# Minibinder notebook: side-chain replacements against Toll-like receptor 4

The target is Toll-like receptor 4 from *Mytilus coruscus*, and the sequence shown may be one domain of it.

Target sequence: MTKSKYVRDNLAQKDDRNYTYSAFISYSNDEQDFIIKEFIPILEERDNVQLCIHKRDFLPGNEISYNITSSIHESRNVICIITKSFLESYYCMFEFNMARMESIYARNGNRMLFLVFYEQLRPQDLPLVMLELVEKGSYIEYPNDEQGNIVFWDKLKEAMT

Starting binder, the first working design: MVTMEELRELAKGVETDEEIKEFMKEFNKLLDPVEKKLRRKKRELYENGDEDMTEYDKELENVKELYDGENEIIEEIIKKKQQ

Computed backbone of the complex, before any changes:
Amino acid sequence: MTKSKYVRDNLAQKDDRNYTYSAFISYSNDEQDFIIKEFIPILEERDNVQLCIHKRDFLPGNEISYNITSSIHESRNVICIITKSFLESYYCMFEFNMARMESIYARNGNRMLFLVFYEQLRPQDLPLVMLELVEKGSYIEYPNDEQGNIVFWDKLKEAMT
Amino acid sequence: MVTMEELRELAKGVETDEEIKEFMKEFNKLLDPVEKKLRRKKRELYENGDEDMTEYDKELENVKELYDGENEIIEEIIKKKQQ
């Protein structure tokens, strides 16, 4: 019979909760076509990444703020599609700040917040809490060429699984 | 200086989504000059070649705490509405 001491106290912890969704997608209405034409067909339909999308998945009759908080809590990851319109939307910024707080306090250090820059934005255009994440490398740029596009979706799939 | 007591005072009586949106607007108005001052400080450190970011990092942590406070208040409002 062997005693096992565990070093489990020093191991990086995996988030092993069961989530309803692999990712909640936060985006401004201006980017709805990007979600419909690329995110859904590529990540959800081709790659079987379960997405939570406001226009499709929020239940009528619930207040929007409740749907936002429950969707973030029920999703393993949150993907924010960063554009100028995103930064000007109070609900998008609320979603971002909720996900930022969740990533710090509720996920045991596991990365769950992913910033996708769909537009080129200047650092001075970002709130400081978002700029900090960018400076630490916690972001992905949406590419402008075909080879970069393949790599982008592969990276996103890997992060979501 | 923006404090948690000021944030809670701004949030008194807030219940509806539209009122939450107005609270977020007021929070942003309070925070904007703080962020502008801190951006200026970072720029000055860079321009002077000063690598000591200690005071900047401390002030940035205060900004993060204010955002955390805003979210906590909004979550409390949402929890009350669910009851």

Everything here is computed, the structures and the outcomes alike: a structure prediction model's view of the interface, not an assay, decides how each candidate fares.

## N71A/E75M

N71A/E75M: binder likely looser than the working design. Both positions are on the binder's helix 3. N71 hydrogen-bonds to the backbone of the target's N97 and touches N97, M98 and M101; A71 keeps only M101. M75 still meets the target's M98, as E75 does. The shorter alanine probably gives up polar contact that the methionine doesn't repay. The working design stays as it is.

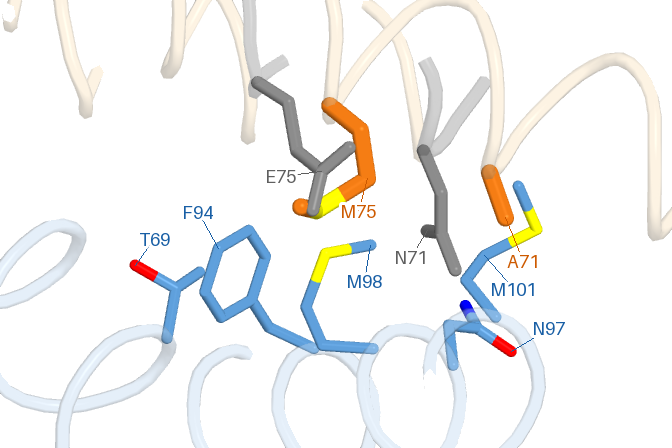
Close-up of N71A/E75M with the target's T69, F94, N97, M98 and M101; the old side chains are gray, the new ones orange and the target's residues blue. Each close-up shows one of several predicted models, with close polar atoms joined by dashes; only those that persist from model to model count as bonds in the text.

## R39I/Y67K

The R39I/Y67K variant may well bind the target far less tightly than the working design. In the working design, R39 on helix 2 lies against the target's Q124 and L128 and hydrogen-bonds to the backbone of L126, while Y67 on helix 3 covers N97 and V129. The model can't place the variant reliably, so its new contacts are unknown. Isoleucine can't make the arginine's hydrogen bond and lysine lacks the tyrosine's ring, but the pair doesn't show which loss matters more. Neither is kept.

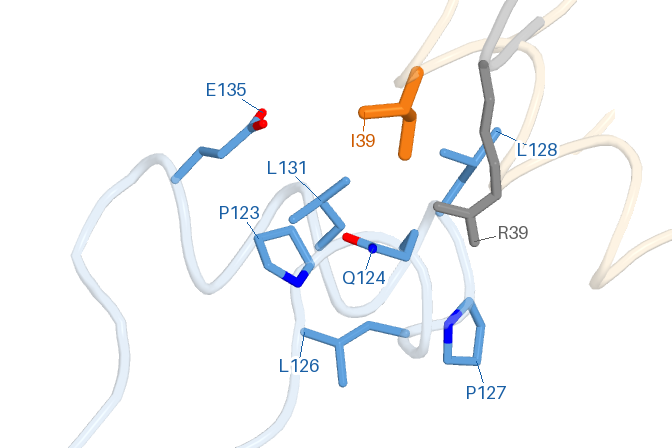
Close-up of R39I, laid onto the earlier design's pose, with the target's P123, Q124, L126, P127, L128, L131 and E135.

## E35Q/I78V

Binder with E35Q/I78V: a much weaker predicted hit than the working design. E35, on helix 2, rests on the target's L128; I78, near the end of helix 3, rests on S65 and Y66. Again the prediction settles on no dependable arrangement. Glutamine removes a charge and valine trims a little greasy bulk, both modest changes on paper, and the pair can't say which one does the harm. The working design carries on with E35 and I78.

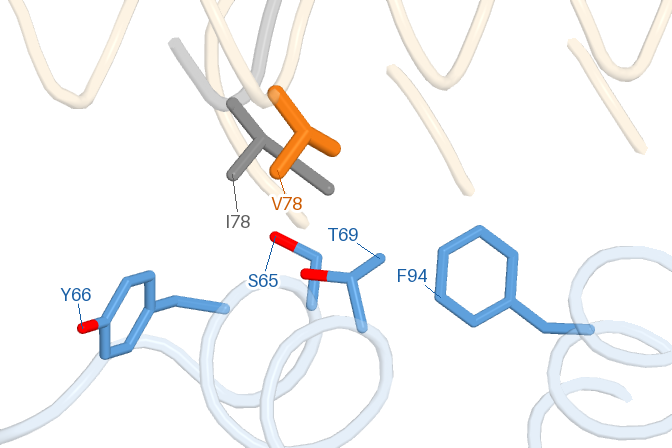
Close-up of I78V with the target's S65, Y66, T69 and F94.

## N71A

N71A: binder likely on par with the working design. This is the alanine from the first candidate, now by itself. It again loses the hydrogen bond to the backbone of the target's N97 and keeps M101. Elsewhere, D17 gains a hydrogen bond to the backbone of S65 and E75 gains one to H73, which may offset the loss. Since alanine alone costs little, M75 looks like the costlier half of that earlier pair. With no predicted gain, N71 stays.

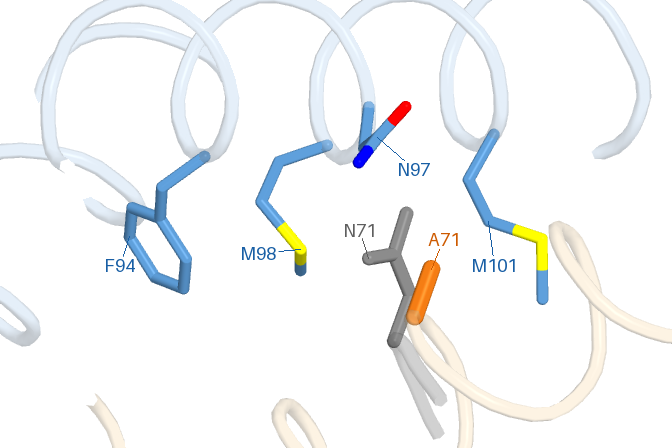
Close-up of N71A with the target's F94, N97, M98 and M101.

## N71A/E75K

Taken together, N71A/E75K may well bind the target about as tightly as the working design. A71 makes only faint contact with the target's N97, M98 and M101, while K75 keeps E75's place against M98. I78 also reaches F94. Reversing the charge at 75 changes little here, perhaps because the residue's listed partner, a methionine, carries no charge. The working design is unchanged.

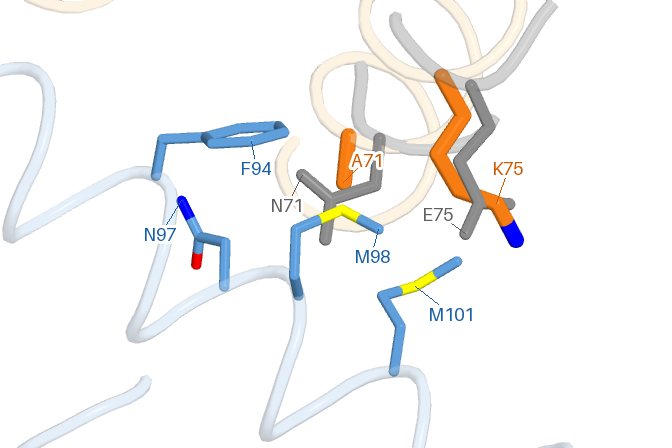
Close-up of N71A/E75K with the target's F94, N97, M98 and M101.

## D17M

Binder with D17M: a far weaker predicted hit than the working design. D17, on helix 2, sits near the target's E63, where two negative charges should repel. Removing one might be expected to help, yet the methionine variant has no trustworthy predicted placement. The contacts listed for D17 don't explain so large a loss. D17 stays.

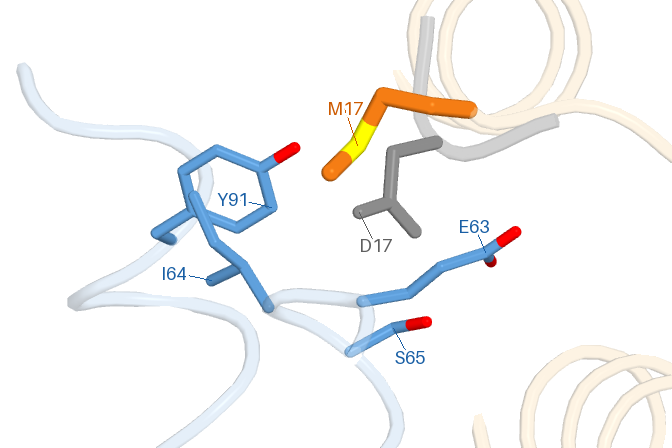
Close-up of D17M, laid onto the earlier design's pose, with the target's E63, I64, S65 and Y91.

## E35S

E35S: binder likely much looser than the working design. This tests position 35 by itself, where E35 lies along the target's L128. With serine, the model finds no arrangement it trusts. Serine is shorter and uncharged, so it probably can't cover L128 as glutamate does. The glutamate is retained.

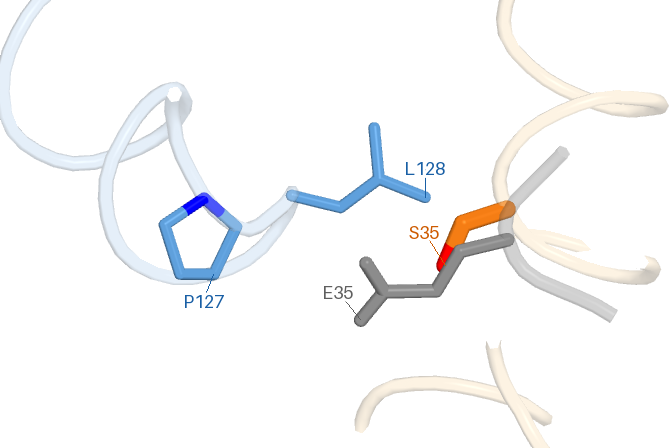
Close-up of E35S with the target's P127 and L128.

## D17M/R39Y/I78S

The D17M/R39Y/I78S variant may well bind the target far less tightly than the working design. D17 is near the target's E63, R39 meets Q124, L128 and the backbone of L126, and I78 covers S65 and Y66. No reliable placement comes back. D17M is already costly alone, so the triple says little about the other two, though serine does swap a greasy side chain for a small polar one beside Y66. All three are dropped.

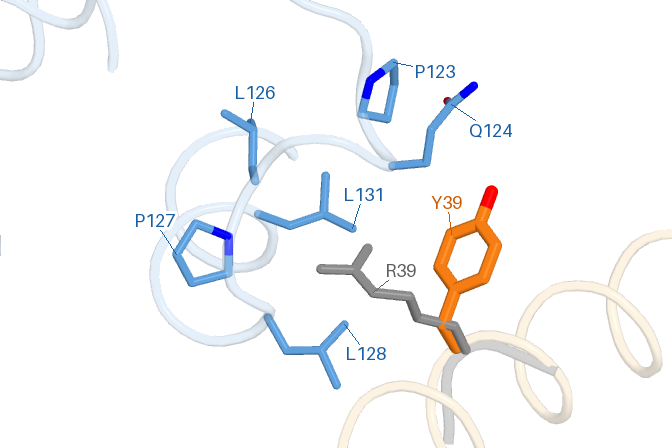
Close-up of R39Y, laid onto the earlier design's pose, with the target's P123, Q124, L126, P127, L128 and L131.

## K21H/N28L/D68A

Binder with K21H/N28L/D68A: a much weaker predicted hit than the working design. On helix 2, K21 lies on the target's Y90 and N28 only grazes it. On helix 3, D68 forms a salt bridge with R100 and a hydrogen bond to Y105. The variant's placement is uncertain. Alanine can make neither of D68's polar contacts, a plausible part of the loss, but the three replacements aren't separated. The working design stands.

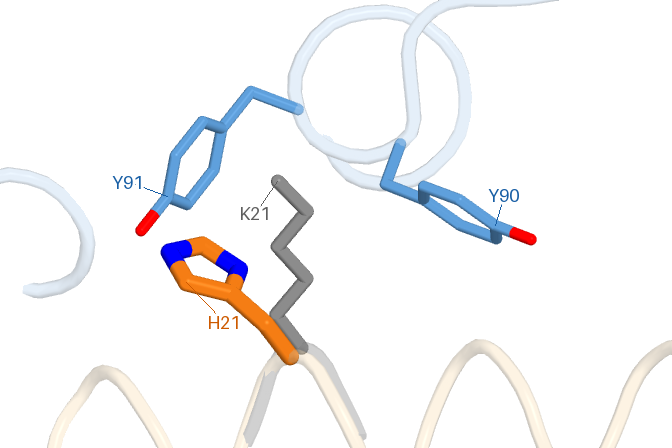
Close-up of K21H, laid onto the earlier design's pose, with the target's Y90 and Y91.

## Q82F

Q82F: binder likely tighter than the working design. Position 82 is at the far end of helix 3, against the target's Y66, and phenylalanine keeps that contact. An aromatic ring probably suits a tyrosine neighbor better than glutamine's polar amide. D17 also settles in, touching E63 and I64, with its backbone hydrogen-bonded to Y91. F82 is carried forward into the new working design.

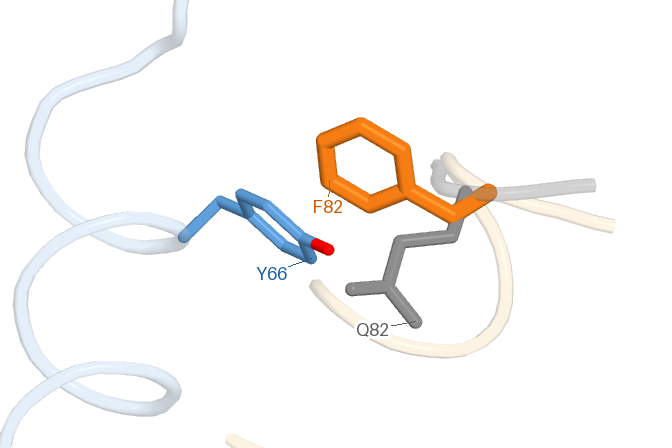
Close-up of Q82F with the target's Y66.

## K21Q/L38Y/R39W

The K21Q/L38Y/R39W variant may well bind the target far less tightly than the working design. All three positions are on helix 2. Q21 trades Y90 for a contact and hydrogen bond with the target's Y91, Y38 stays on L128, and W39 spreads over P123, Q124, L128 and L131. But W39 gives up the hydrogen bond to the backbone of L126, and elsewhere L60 leaves E132 and M24 leaves Y91. Added bulk probably doesn't make up for the disturbed surroundings. F82 stays; these three don't join it.

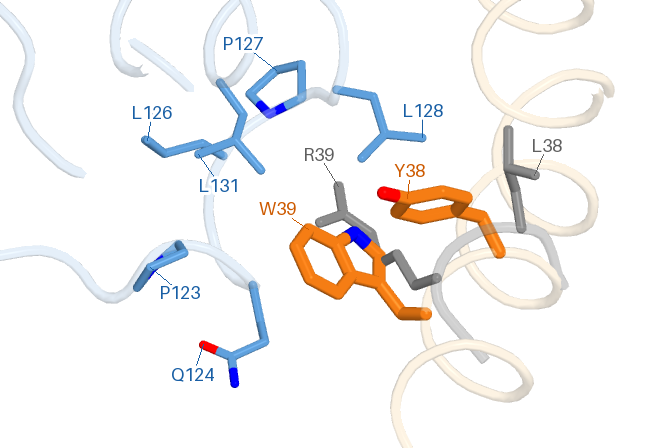
Close-up of L38Y/R39W with the target's P123, Q124, L126, P127, L128 and L131.

## I74L

Binder with I74L: a far weaker predicted hit than the working design. I74, on helix 3, sits against the target's F94, and so does L74. The two side chains are the same size and equally greasy, differing only in where they branch, so the local contact doesn't explain the drop. Farther away, M24 loses Y91 and L60 loses E132, which hints at a shift in how the helices sit. I74 stays.

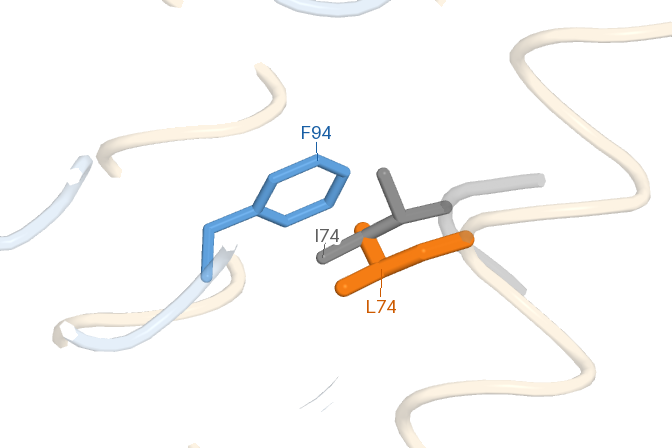
Close-up of I74L with the target's F94.

## I20L/N28L

I20L/N28L: binder likely much looser than the working design. Both helix 2 residues are at the margin: I20 only brushes the target's S65, and N28 only brushes Y90. Even so, the variant has no dependable placement. Such slight contacts don't account for the size of the loss, and the pair leaves open which leucine is responsible. Both original residues stay.

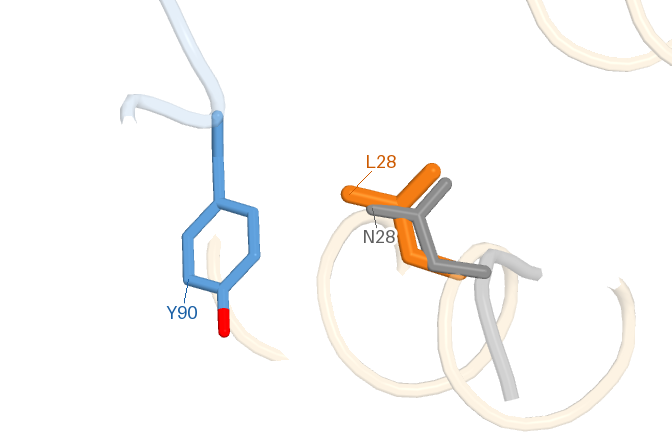
Close-up of N28L with the target's Y90.

## K21R/D68N

The K21R/D68N variant may well bind the target far less tightly than the working design. R21 keeps K21's place on the target's Y90. N68 still hydrogen-bonds to R100 and touches M101, but it loses the salt bridge to R100 and the hydrogen bond to Y105. D17 also lets go of E63 and I64. Losing the negative charge opposite R100 is the likelier cause, though the pair doesn't prove it. The working design keeps K21 and D68.

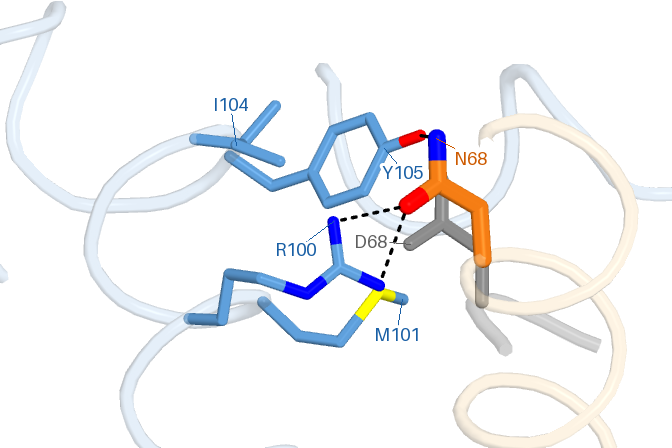
Close-up of D68N with the target's R100, M101, I104 and Y105.

## Y67A

Binder with Y67A: a far weaker predicted hit than the working design. Y67, on helix 3, covers the target's N97 and V129; A67 has only faint contact with V129 and R100. R39 gains a hydrogen bond to the backbone of P123, but E35 loses one to the backbone of L128, and D17 and M24 both lose contact with Y91. Alanine probably leaves a gap where the aromatic ring was. Y67 stays.

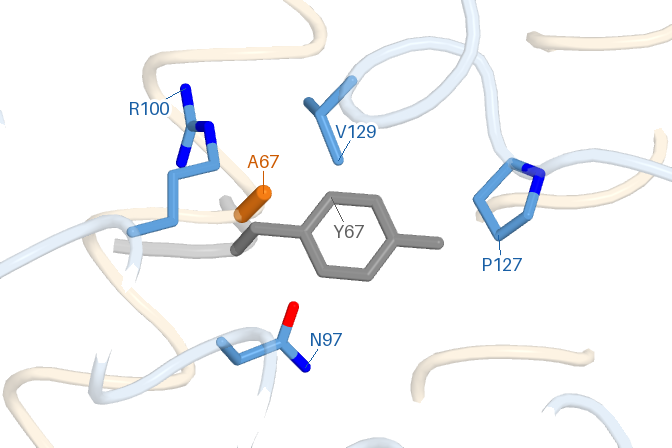
Close-up of Y67A with the target's N97, R100, P127 and V129.

## N71V/F82H

N71V/F82H: binder likely tighter than the working design. In helix 3, N71 now touches the target's F94, N97 and M101, and V71 meets all three plus M98. H82 holds F82's place on Y66. Valine's greasy surface probably suits the phenylalanine and methionines around it, though the gain belongs to the pair. K64 and E75 lose some contacts, while K81 gains one with E63. V71 and H82 both go into the new working design.

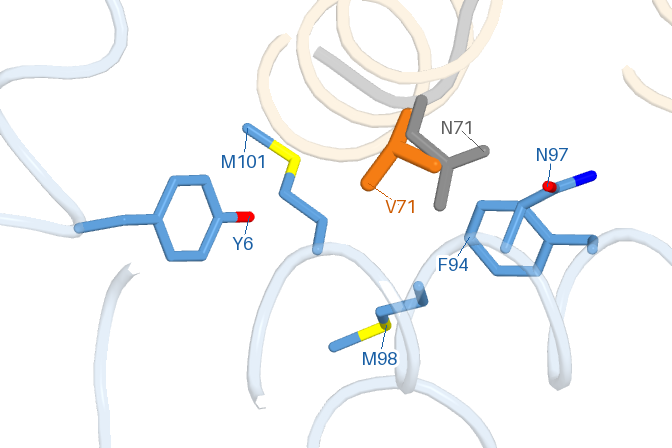
Close-up of N71V with the target's Y6, F94, N97, M98 and M101.

## R39E/K42R/Y67S

The R39E/K42R/Y67S variant may well bind the target far less tightly than the working design. The predicted pose itself changes. E39 pairs with the target's K136 instead of bonding to the backbone of Q124 and L126. R42 leaves its salt bridge with E135 for L11, N108 and the backbone of I104, and S67 touches M101 rather than N97 and V129. Serine can't replace the tyrosine's broad ring, a likely contributor among three. None is kept.

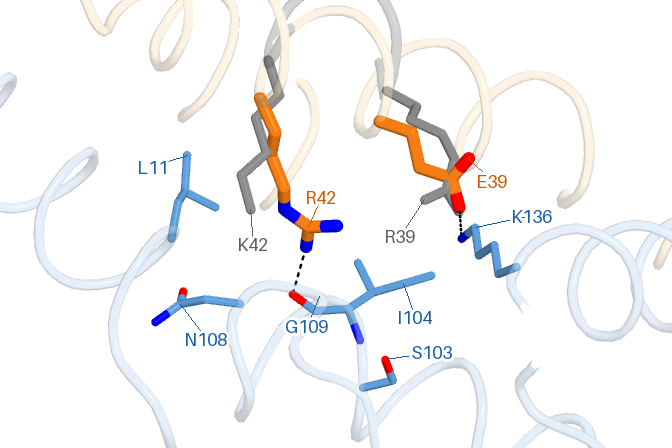
Close-up of R39E/K42R, with the old binder laid onto the new pose and the target's L11, S103, I104, N108, G109 and K136.

## N62K/E72L/E75L

Binder with N62K/E72L/E75L: a stronger predicted hit than the working design. All three are on helix 3. Position 62 has no steady target contact before or after. L72 stays on the target's M101, as E72 did, while L75 gives up a hydrogen bond to H73 and gains T69 and M98. Two greasy leucines probably suit the methionines better than two charged glutamates, though the three gains can't be separated. All three are carried forward.

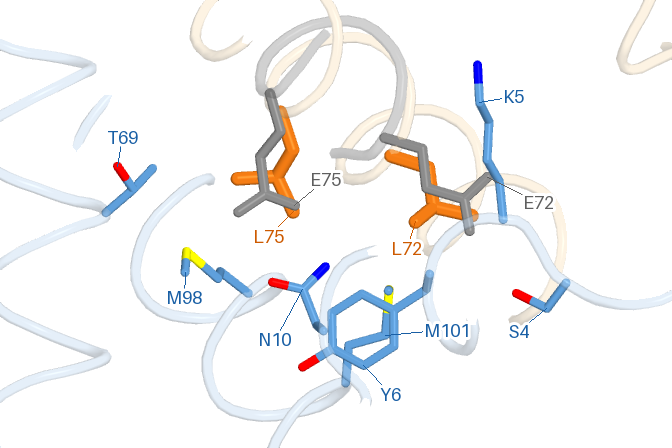
Close-up of E72L/E75L with the target's S4, K5, Y6, N10, T69, M98 and M101.

## The resulting design

The last working design is also the best overall. It combines N62K, N71V, E72L, E75L and Q82H, and is predicted to bind far better than the starting binder.

Final binder: MVTMEELRELAKGVETDEEIKEFMKEFNKLLDPVEKKLRRKKRELYENGDEDMTEYDKELEKVKELYDGEVLIILEIIKKKHQ

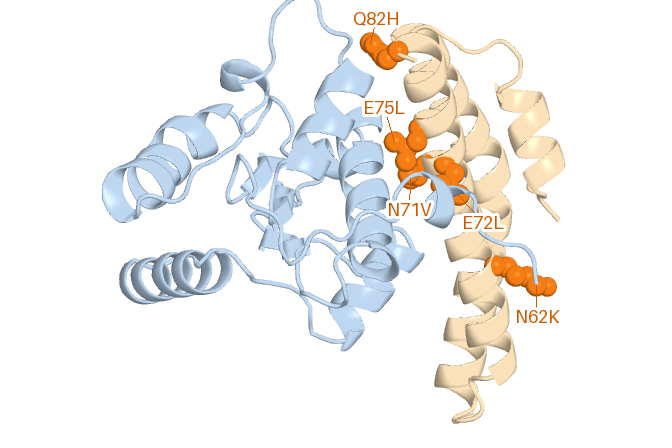
The whole final complex, with the target in pale blue, the binder in pale orange and the side chains that differ from the start shown as orange spheres.

## What this target wants from a binder

The predictions favor a helix 3 that is greasy where it faces the target's F94, M98 and M101. Valine at 71 and leucines at 72 and 75 fit that picture, though each arrived in company. Grease isn't a universal cure: methionine at 75 appears to hurt in the starting background. Position 82 favors an aromatic side chain against Y66; phenylalanine helps alone, and histidine serves within a pair.

Some positions favor being left alone. Y67 needs its ring over N97 and V129: alanine alone is very costly, and lysine and serine both sit in failing groups. E35 beside L128 doesn't tolerate serine, nor D17 methionine, and I74 against F94 is preferred even to leucine.

Charge matters where partners are opposite. D68 facing R100 looks best kept acidic, and K42, K64 and K81 pair with E135, E132 and E63. The evidence is softer for R39, K21 and I78: every replacement tried there fails, but always alongside others. The safest course the predictions suggest is to keep those anchors and the charge pairs, and to look for gains along the rest of helix 3.